Designing an antibody against a Bacteroidales deaminase-reductase domain protein

The target was a Bacteroidales protein containing a bacterial bifunctional deaminase-reductase C-terminal domain. The site combined hydrophobic side chains on helices with nearby loops and charged residues.

Target sequence: MATVQILAFITLDGYLARRSTFPDLWEHPEKYGITRIREAALSCLGPDVSFMSLTEWKQGHSGVYLAEAALETLPFTDSLLRFDMADELVLYVLPRFQGEGFRLFEGCPGFSLWELAGMRSFDRDVCCLHYRRVAGG

Starting antibody Fv: VH: QVQLVQSGAEVKKPGASVKVSCKAFGYTFTNYVIHWVRQAPGQGLEWVGWINPKSGRPNYAQKFQGRVTMTRDTSISTAYMELSRLRSDDTAVYYCARSDMLPTPFDIWGQGTMVTVSS VL: DIQMTQSPSSVSASVGDRVTIACRASESIFSYLNWYQQRPGKAPQLLIYAASKLQSGVPSRFSGSGSGTDFTLTINSLQPEDFATYYCQQSYLESLTFGGGTKLEIK

Modelled complex:
Amino acid sequence: MATVQILAFITLDGYLARRSTFPDLWEHPEKYGITRIREAALSCLGPDVSFMSLTEWKQGHSGVYLAEAALETLPFTDSLLRFDMADELVLYVLPRFQGEGFRLFEGCPGFSLWELAGMRSFDRDVCCLHYRRVAGG
Amino acid sequence: QVQLVQSGAEVKKPGASVKVSCKAFGYTFTNYVIHWVRQAPGQGLEWVGWINPKSGRPNYAQKFQGRVTMTRDTSISTAYMELSRLRSDDTAVYYCARSDMLPTPFDIWGQGTMVTVSS
Amino acid sequence: DIQMTQSPSSVSASVGDRVTIACRASESIFSYLNWYQQRPGKAPQLLIYAASKLQSGVPSRFSGSGSGTDFTLTINSLQPEDFATYYCQQSYLESLTFGGGTKLEIK
């Protein structure tokens, strides 16, 4: 069964990061291990993917389907979390406060358990947190 | 064939409550979100809220927060909307509609349930 | 909440005409815009989703365009069965909102 992985970039104060907040991350994704995450994915999921299609694809394959959180994809990635379709979270925490914007977990998605599967620090004080959904929840 | 079938028309007095049902046929009930939309006579469409039938968790439009309760019974593939403390301006046709759990349109609609609130 | 403004509120047109209906969002909704048709006494039916994608079974004379804040529904070669009210709807925010509707009268 394939893994649905969400890749997101958040600020210290919990907002979905704008490109202008830390441009180097978008200009040089290879420095932060982002290029490898994108290249390892079987496909990038977008907002035209239905629940039924994704369920079929997960059952028919092994590997990673990647969904990147951004303003344009926010309803899609929020729905993956809200409806328990996301298996993994890869959260890049940027060393900036933004003070405004959209939060990744806006609303009340429910009580699910996530285990820390990995953590890396990078140059320029960037941190990456890798979480997996606990099976049975 | 895929369809949503709603309960019959209701006549209520101000201050009462109404509970409308929406039964799903022809698909896996827990794989789709159920929305509720109302339409006052001669007026447009107004979103009331949605329920995730798998978890039972609802999300309500701000205007209805505190007066609406959305529930479901997965054993009979049926969603419910209860609206309390009814007023005359709650007179409307109430529709259920489904969407995919990912953000997509309302592809199947129920036939509507007329709720009349009069003294 | 995102406000959806439709124009015109009503339009009269003849069979065979091309009709255009506008929908404007108060802030960007990207392409999270749906169009519904409601015939008198009937439930709404989906026509267009994701601004421009035609729902299965909908005639090709219907098309949608736009992104951001400005959207258009077009009906080419109007047919008698197209007499209805048309609603746009944003699905970008969880607090879903509809436009006020456009009544199409065929005369």
């Amino acid at each position: 069964m394939a893994t649905v992985q969400i890749l997101a970039f958040i600020t210290l104060d919990g907002y979905l990061a704008r490109r202008s907040t830390f441009p180097d991350l978008w200009e040089h994704p290879e420095k932060y291990g982002i290029t490898r995450i994108r290249e390892a994915a079987l496909s990038c999921l977008g907002p035209d993917v239905s629940f039924m299609s994704l369920t079929e694809w997960k059952q028919g394959h092994s590997g990673v389907y990647l969904a990147e959180a951004a303003l344009e994809t926010l309803p899609f990635t929020d729905s993956l979390l809200r409806f328990d379709m996301a298996d993994e979270l890869v959260l890049y925490v940027l060393p900036r406060f933004q003070g405004e914007g959209f939060r990744l977990f806006e609303g009340c998605p429910g009580f699910s358990l996530w285990e820390l599967a990995g953590m890396r620090s990078f140059d320029r004080d960037v941190c990456c947190l890798h979480y997996r959904r606990v099976a049975g929840g | 064939q895929v369809q949503l079938v709603q309960s019959g028309a209701e006549v209520k007095k101000p201050g009462a409550s109404v509970k409308v049902s929406c039964k799903a046929f022809g698909y896996t009930f827990t794989n789709y979100v159920i929305h509720w939309v109302r339409q006052a006579p001669g007026q447009g469409l107004e979103w009331v809220g949605w329920i995730n039938p798998k978890s039972g968790r609802p999300n309500y439009a701000q205007k209805f927060q505190g007066r609406v309760t959305m529930t479901r019974d997965t054993s009979i593939s049926t969603a419910y909307m209860e609206l309390s403390r009814l007023r005359s301006d709650d007179t409307a046709v109430y529709y259920c509609a489904r969407s995919d759990m990912l953000p997509t349109p309302f592809d199947i609609w129920g036939q509507g349930t007329m709720v009349t609130v009069s003294s | 909440d995102i406000q959806m403004t439709q124009s015109p509120s009503s339009v009269s047109a003849s069979v065979g005409d091309r009709v255009t209906i506008a929908c404007r969002a108060s802030e960007s909704i990207f392409s999270y815009l749906n169009w519904y048709q409601q015939r008198p006494g009937k439930a709404p039916q989906l026509l267009i989703y994701a601004a421009s994608k035609l729902q299965s079974g909908v005639p090709s004379r219907f098309s949608g365009s736009g992104s951001g804040t400005d959207f258009t529904l077009t009906i080419n070669s109007l047919q008698p069965e197209d007499f209805a009210t048309y609603y746009c709807q944003q699905s970008y925010l969880e607090s879903l909102t509809f436009g006020g509707g456009t009544k199409l009268e065929i005369k």

H: and L: mark the antibody's heavy and light chains, target residues have no prefix, and numbering is sequential along each chain. All structures and effects on binding were a prediction model's estimates, presumably reasonable but never measured. Each variant was built on the best design so far, called the reference, and compared with it.

1. H:P58T replaced a CDR-H2 proline that had no consistent contact with the target. The variant ranked worse and was dropped. Threonine made no lasting contact either, so the interface did not explain the loss. Proline may have helped hold the loop's shape.

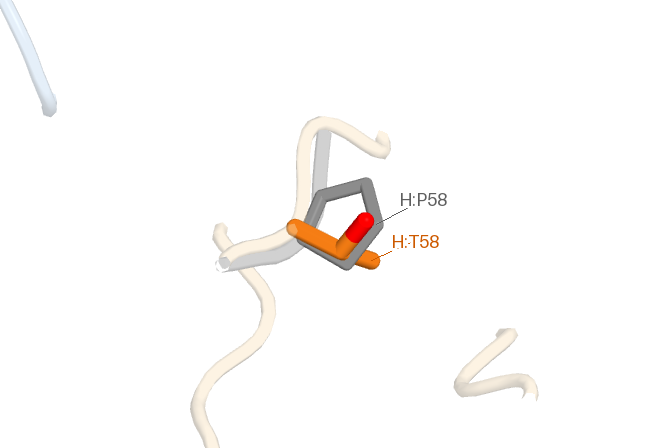
H:P58T, with the old side chain gray and the new one orange; target residues, blue in close-ups, are too distant to appear here. These views use one predicted model apiece and draw its polar contacts as dashes; some don't hold up in repeat predictions, and the text doesn't count them.

2. H:V33Y, H:W50D and H:R57L came together. H:Val33 had rested against Phe83 and H:Trp50 against Arg82 and Phe83, while H:Arg57 grazed Pro109, Gly110 and Phe111. Predicted binding was far weaker, and the reference stood. The model could not place the antibody reliably. Crowding Phe83 or replacing its aromatic neighbour with a charge could have been responsible, but neither change was tested alone.

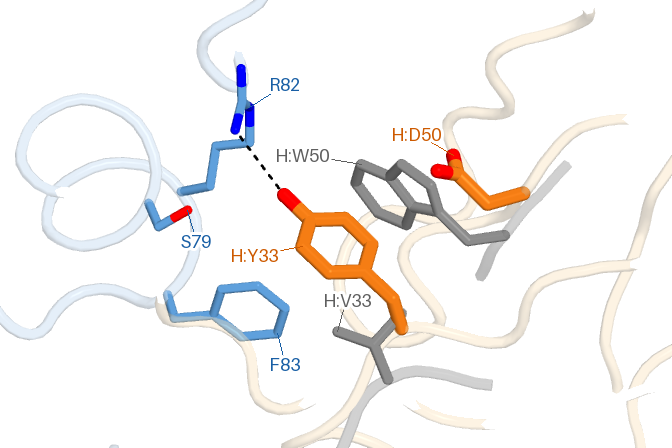
H:V33Y and H:W50D with Ser79, Arg82 and Phe83.

3. L:F30Y added a hydroxyl to a CDR-L1 ring lying against Leu71 and Glu72. The ranking was essentially unchanged, so the mutation was not kept. Tyrosine touched the same residues, suggesting that the hydroxyl added little.

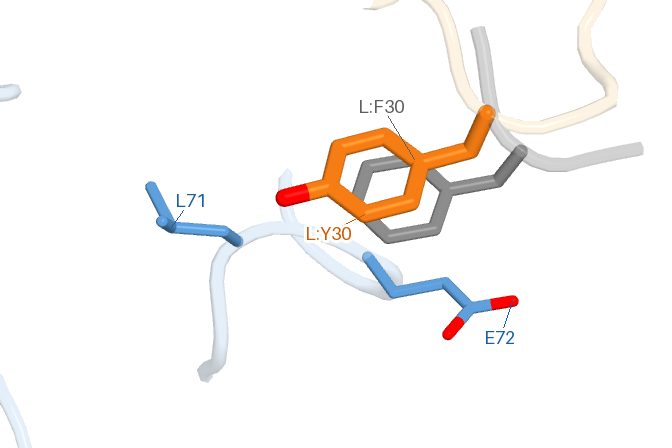
L:F30Y with Leu71 and Glu72.

4. L:Y32N and L:Y92L replaced two tyrosines in contact with Pro75. L:Tyr32 also met Pro47 and Glu72, hydrogen bonding to the latter's backbone, while L:Tyr92 bonded to the backbone of Leu71. The pair was far inferior by the score and was discarded. No dependable binding geometry emerged. The smaller side chains probably could not reproduce the tyrosines' packing and reach, though their separate effects were unknown.

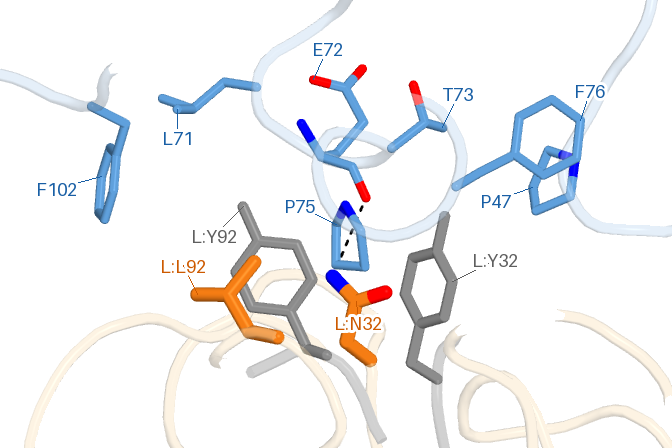
L:Y32N and L:Y92L with Pro47, Leu71, Glu72 and Pro75.

5. H:N52F changed a CDR-H2 asparagine that touched Phe83. Predicted binding was stronger, and this variant became the reference. Phenylalanine kept that contact, and the backbone of H:Met101 gained a hydrogen bond to Ser79. An aromatic ring likely suited Phe83 better than a polar amide, which is costly to shield from water.

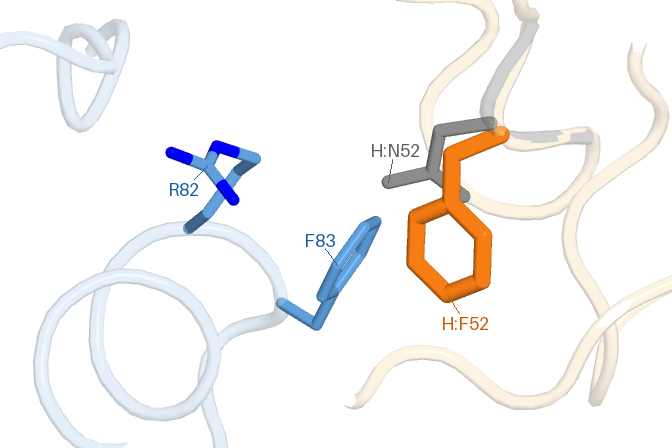
H:N52F with Arg82 and Phe83.

6. L:Y92V altered the CDR-L3 tyrosine that bonded to the Leu71 backbone and now lay against Pro75 and Phe102. It ranked far worse, so tyrosine stayed. The modelled complex was too uncertain for its contacts to be read. A short, branched valine presumably could not fill the ring's space.

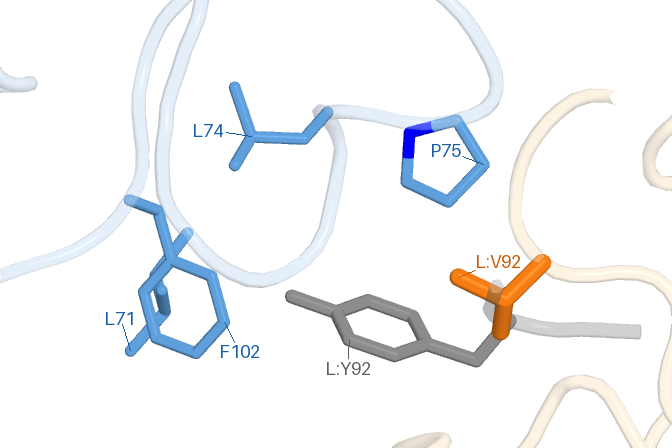
L:Y92V with Leu71, Leu74, Pro75 and Phe102.

7. H:M101P was paired with L:F30Y. The CDR-H3 methionine had touched Phe51 and Phe83 and bonded through its backbone to Ser79, while L:Phe30 met Leu71 and Glu72. This variant was superior by the score, and both mutations were carried forward. The new side chains kept the same packing partners. H:Phe52 gained contact with Phe51 and H:Leu102 with Ser79 and Leu80, although L:Tyr32 lost Pro47. Since L:F30Y alone had been neutral earlier, proline was the likelier cause, perhaps by stiffening the loop in a shape that fitted the helices.

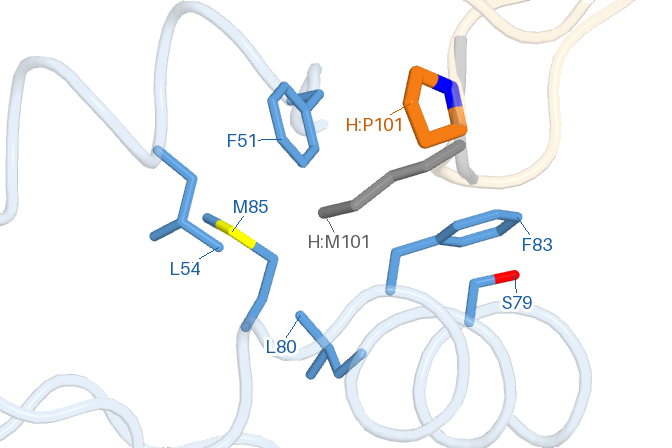
H:M101P with Phe51, Ser79, Leu80 and Phe83.

8. H:P103I, L:L93R and L:L96Y changed both CDR3 loops. H:Pro103 had sat against Pro75 and Phe76, L:Leu93 brushed Phe102, and L:Leu96 had no regular partner. The combination ranked better and became the reference. Isoleucine lay along Asp48, Val49 and Ser50, while L:Arg93 only skimmed Phe102 and Glu106, and L:Tyr96 grazed Arg82. L:Tyr32 lost its bond to Glu72, and L:Glu94 its packing against Arg82. Isoleucine's reach to another target loop was a plausible explanation, but no mutation was isolated.

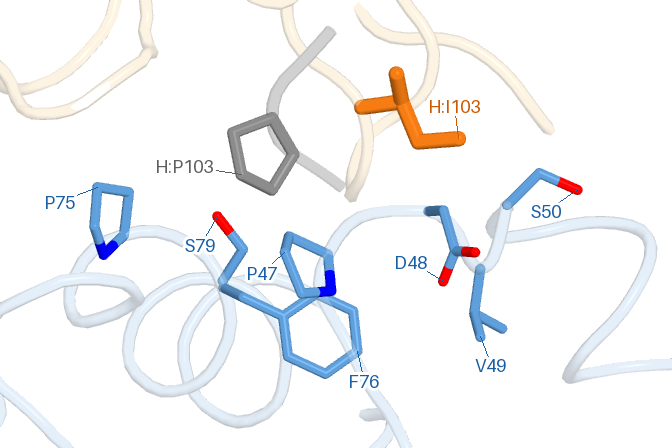
H:P103I with Asp48, Val49, Ser50, Pro75 and Phe76.

9. H:P101G, L:Y30F and L:Y92F removed a ring and two hydroxyls. H:Pro101 had contacted Phe51, Phe83 and Ser79, and L:Tyr30 met Leu71 and Glu72. L:Tyr92 touched Leu74 and Pro75 and bonded to Leu71. Predicted binding was much weaker, and none was kept. The antibody shifted, leaving glycine in faint contact with Phe51. L:Phe30 kept its partners, L:Phe92 retained only Pro75, and H:Trp50 lost Phe83. Glycine's flexibility and missing side chain may have unsettled CDR-H3, though the other mutations could have contributed.

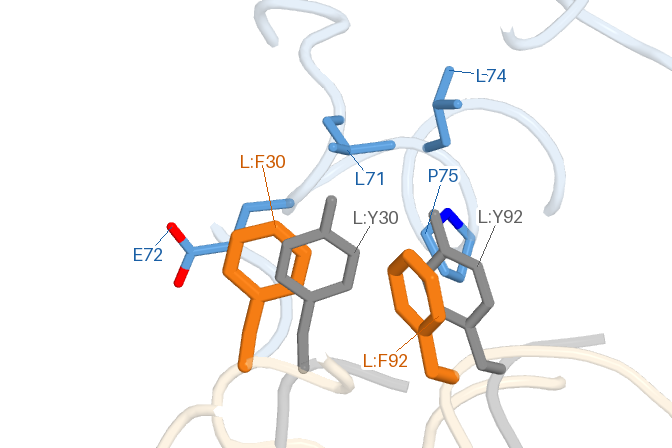
L:Y92F and L:Y30F with Leu71, Glu72, Leu74 and Pro75.

10. H:P58T, L:Y92F and L:E94D were combined. Of the old residues, only L:Tyr92 engaged the target consistently, at Leu71, Leu74 and Pro75. The variant was about level by the score and was not adopted. Phenylalanine lost the Leu71 hydrogen bond but touched Leu74, Pro75 and Phe102. Aspartate formed a salt bridge with Arg82, and threonine found no partner. The ring at L:92 seemed to matter more than its hydroxyl, although gains and losses may have cancelled.

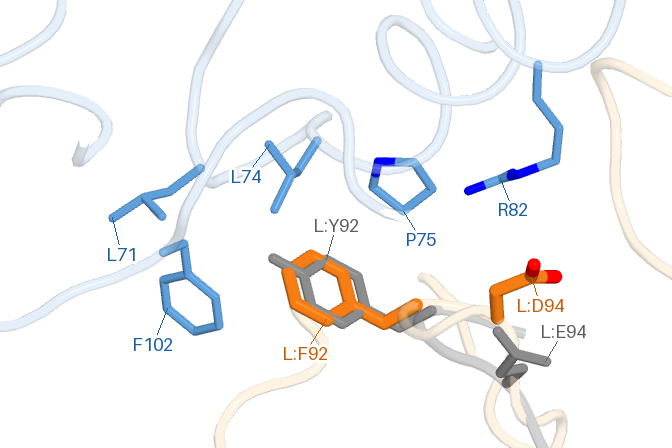
L:Y92F and L:E94D with Leu71, Leu74, Pro75, Arg82 and Phe102.

11. L:E94D alone shortened a glutamate that had no persistent contact. Predicted binding was similar, and the reference stayed. This time aspartate only brushed Arg82, while H:Leu102 gained contact with Ser50. The charge pairing appeared too loose to add much.

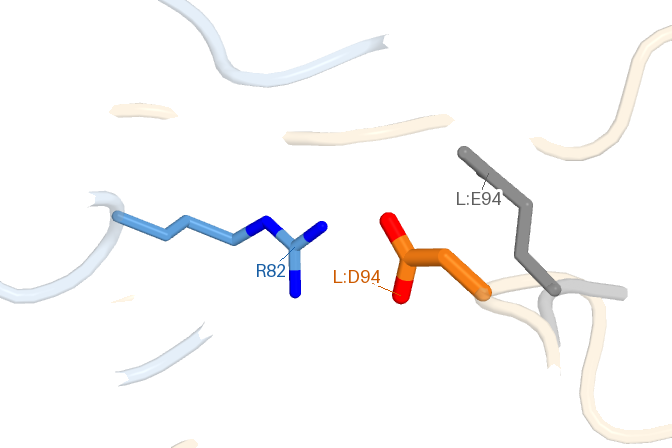
L:E94D with Arg82.

12. H:T104I and L:S91V accompanied L:E94D. L:Ser91 had lightly touched Pro75, and the other two lacked steady partners. The variant ranked about the same and was set aside. Isoleucine grazed Pro75 and Ser79, valine grazed Pro75, and aspartate formed a salt bridge with Arg82, while H:Ile103 lost Asp48. The added hydrophobic groups probably buried too little surface to help.

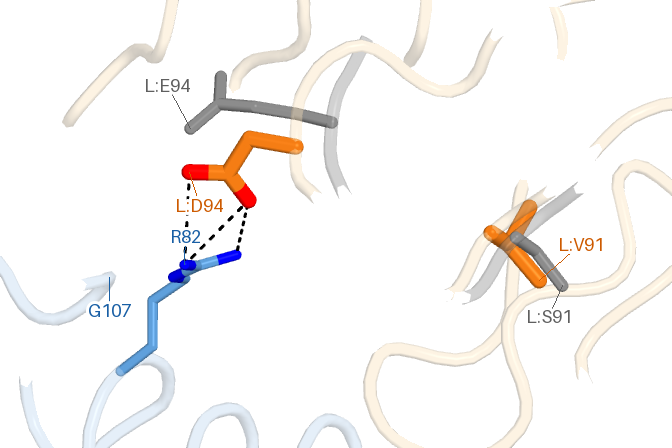
L:E94D and L:S91V with Arg82 and Gly107.

13. H:R57S removed an arginine that now hydrogen bonded to the Arg82 backbone and formed a salt bridge with Asp84. The score hardly moved, and arginine was retained. Serine made no lasting contact, though H:Leu102 picked up Ser50 and L:Tyr92 settled against Leu71. Those gains may have compensated, or competition from water may have made the arginine's bonds worth little.

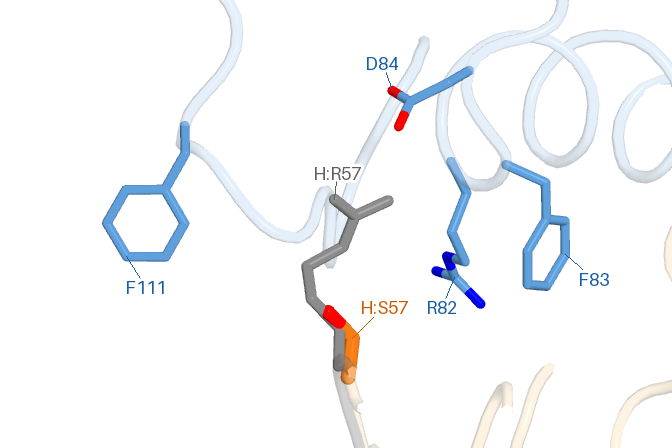
H:R57S with Arg82, Phe83, Asp84 and Phe111.

14. H:D100Y and L:Y30W enlarged two side chains. H:Asp100 had nestled against Ser50 and Phe51, hydrogen bonding to the Phe51 backbone, while L:Tyr30 touched Leu71 and Glu72. The pair ranked far worse and was dropped. Tryptophan kept the same partners, but H:Tyr100 touched only Met52, and H:Ile103 lost Asp48, Val49 and Ser50. This pattern pointed to the loss of a compact aspartate anchor, without ruling out a cost from tryptophan.

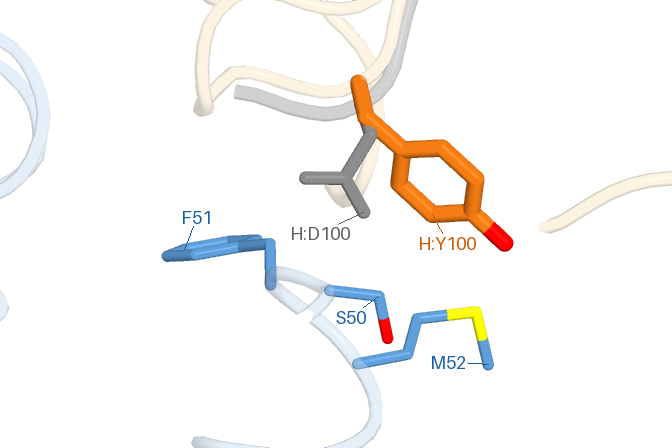
H:D100Y with Ser50, Phe51 and Met52.

15. H:N31W and H:V33A changed CDR-H1 residues touching Phe51 and Phe83, respectively. Predicted binding was weaker, so neither was kept. Tryptophan reached both Phe51 and Met52, whereas alanine fell out of contact. Lost packing at Phe83 may have outweighed anything the larger ring offered, but the effects were not separated.

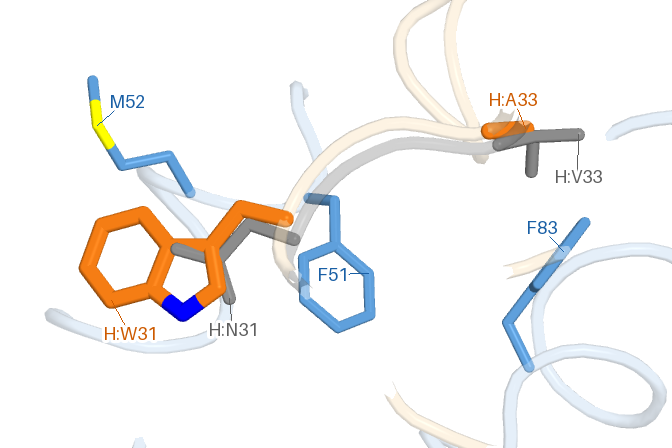
H:N31W and H:V33A with Phe51, Met52 and Phe83.

16. L:Y30I replaced the ring beside Leu71 and Glu72 with a branched side chain. The result was comparable by the score, and tyrosine remained. Isoleucine touched only Glu72, while L:Tyr32 regained its bond to that residue's backbone. This position apparently did not require an aromatic ring.

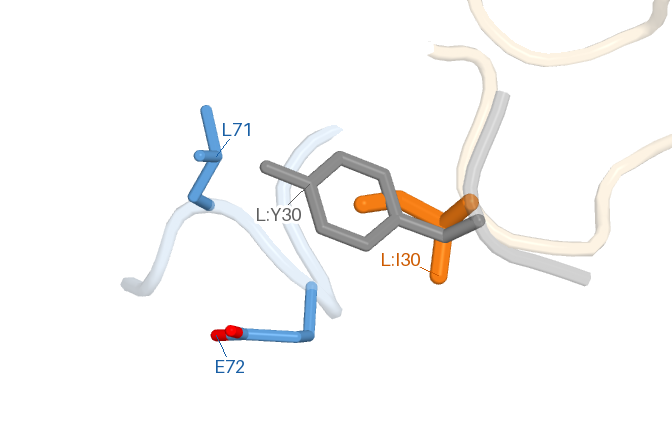
L:Y30I with Leu71 and Glu72.

17. H:N31D, L:Y32R and L:S91Y were made together. H:Asn31 had contacted Phe51, while L:Tyr32 lay against Pro75 and L:Ser91 brushed it. The variant was inferior by the score and was discarded. Aspartate met Met52 instead, arginine kept the Pro75 contact, and the new tyrosine only grazed Pro75. H:Pro101 lost its backbone bond to Ser79. New charges near hydrophobic residues, or extra bulk at L:91, might explain the decline.

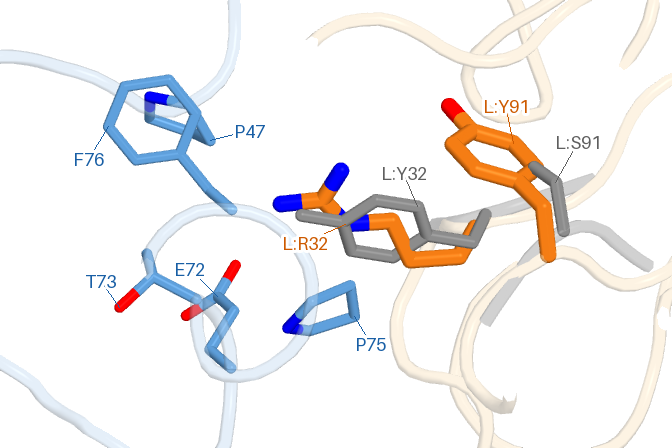
L:Y32R and L:S91Y with Pro47, Glu72, Pro75 and Phe76.

The best design was variant 8, which ranked far better than the start and had a confidently predicted interface. It carried H:N52F, H:M101P, H:P103I, L:F30Y, L:L93R and L:L96Y.

Final sequence: VH: QVQLVQSGAEVKKPGASVKVSCKAFGYTFTNYVIHWVRQAPGQGLEWVGWIFPKSGRPNYAQKFQGRVTMTRDTSISTAYMELSRLRSDDTAVYYCARSDPLITPFDIWGQGTMVTVSS VL: DIQMTQSPSSVSASVGDRVTIACRASESIYSYLNWYQQRPGKAPQLLIYAASKLQSGVPSRFSGSGSGTDFTLTINSLQPEDFATYYCQQSYRESYTFGGGTKLEIK

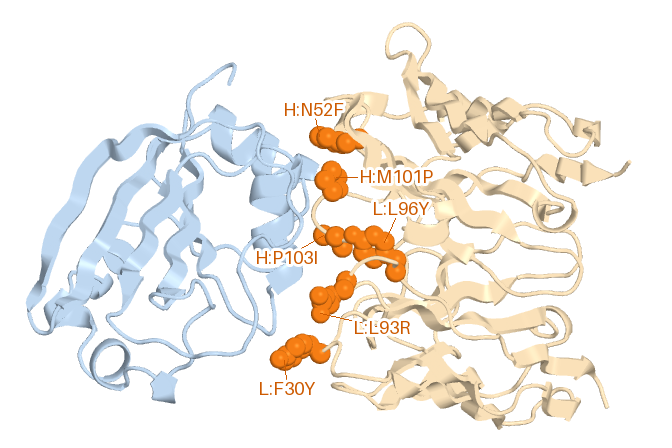
The final complex, with the target pale blue, the antibody pale orange and the mutated side chains as orange spheres.

The predictions favored hydrophobic cover over Phe51 and Phe83, supplied by H:Val33, H:Trp50, H:Phe52, H:Pro101 and H:Leu102. Phenylalanine at H:52 was the only gain shown in isolation. In CDR-H3, the preferred design combined a small hydrogen bond acceptor at H:100, a rigid proline at H:101 and isoleucine at H:103 beside Asp48 to Ser50. Around Pro75, the predictions favored an aromatic ring at L:92 and, less certainly, at L:32.

L:30 tolerated phenylalanine, tyrosine or isoleucine, and salt bridges from H:57 or L:94 made little apparent difference. The clearest things to avoid, by the predictions, were valine at L:92 and threonine at H:58, though the latter was tolerated in one combination. Variants with several mutations also argued against glycine at H:101, bulk at H:100, a much larger or smaller residue at H:33, and charges in place of the rings at H:50 and L:32.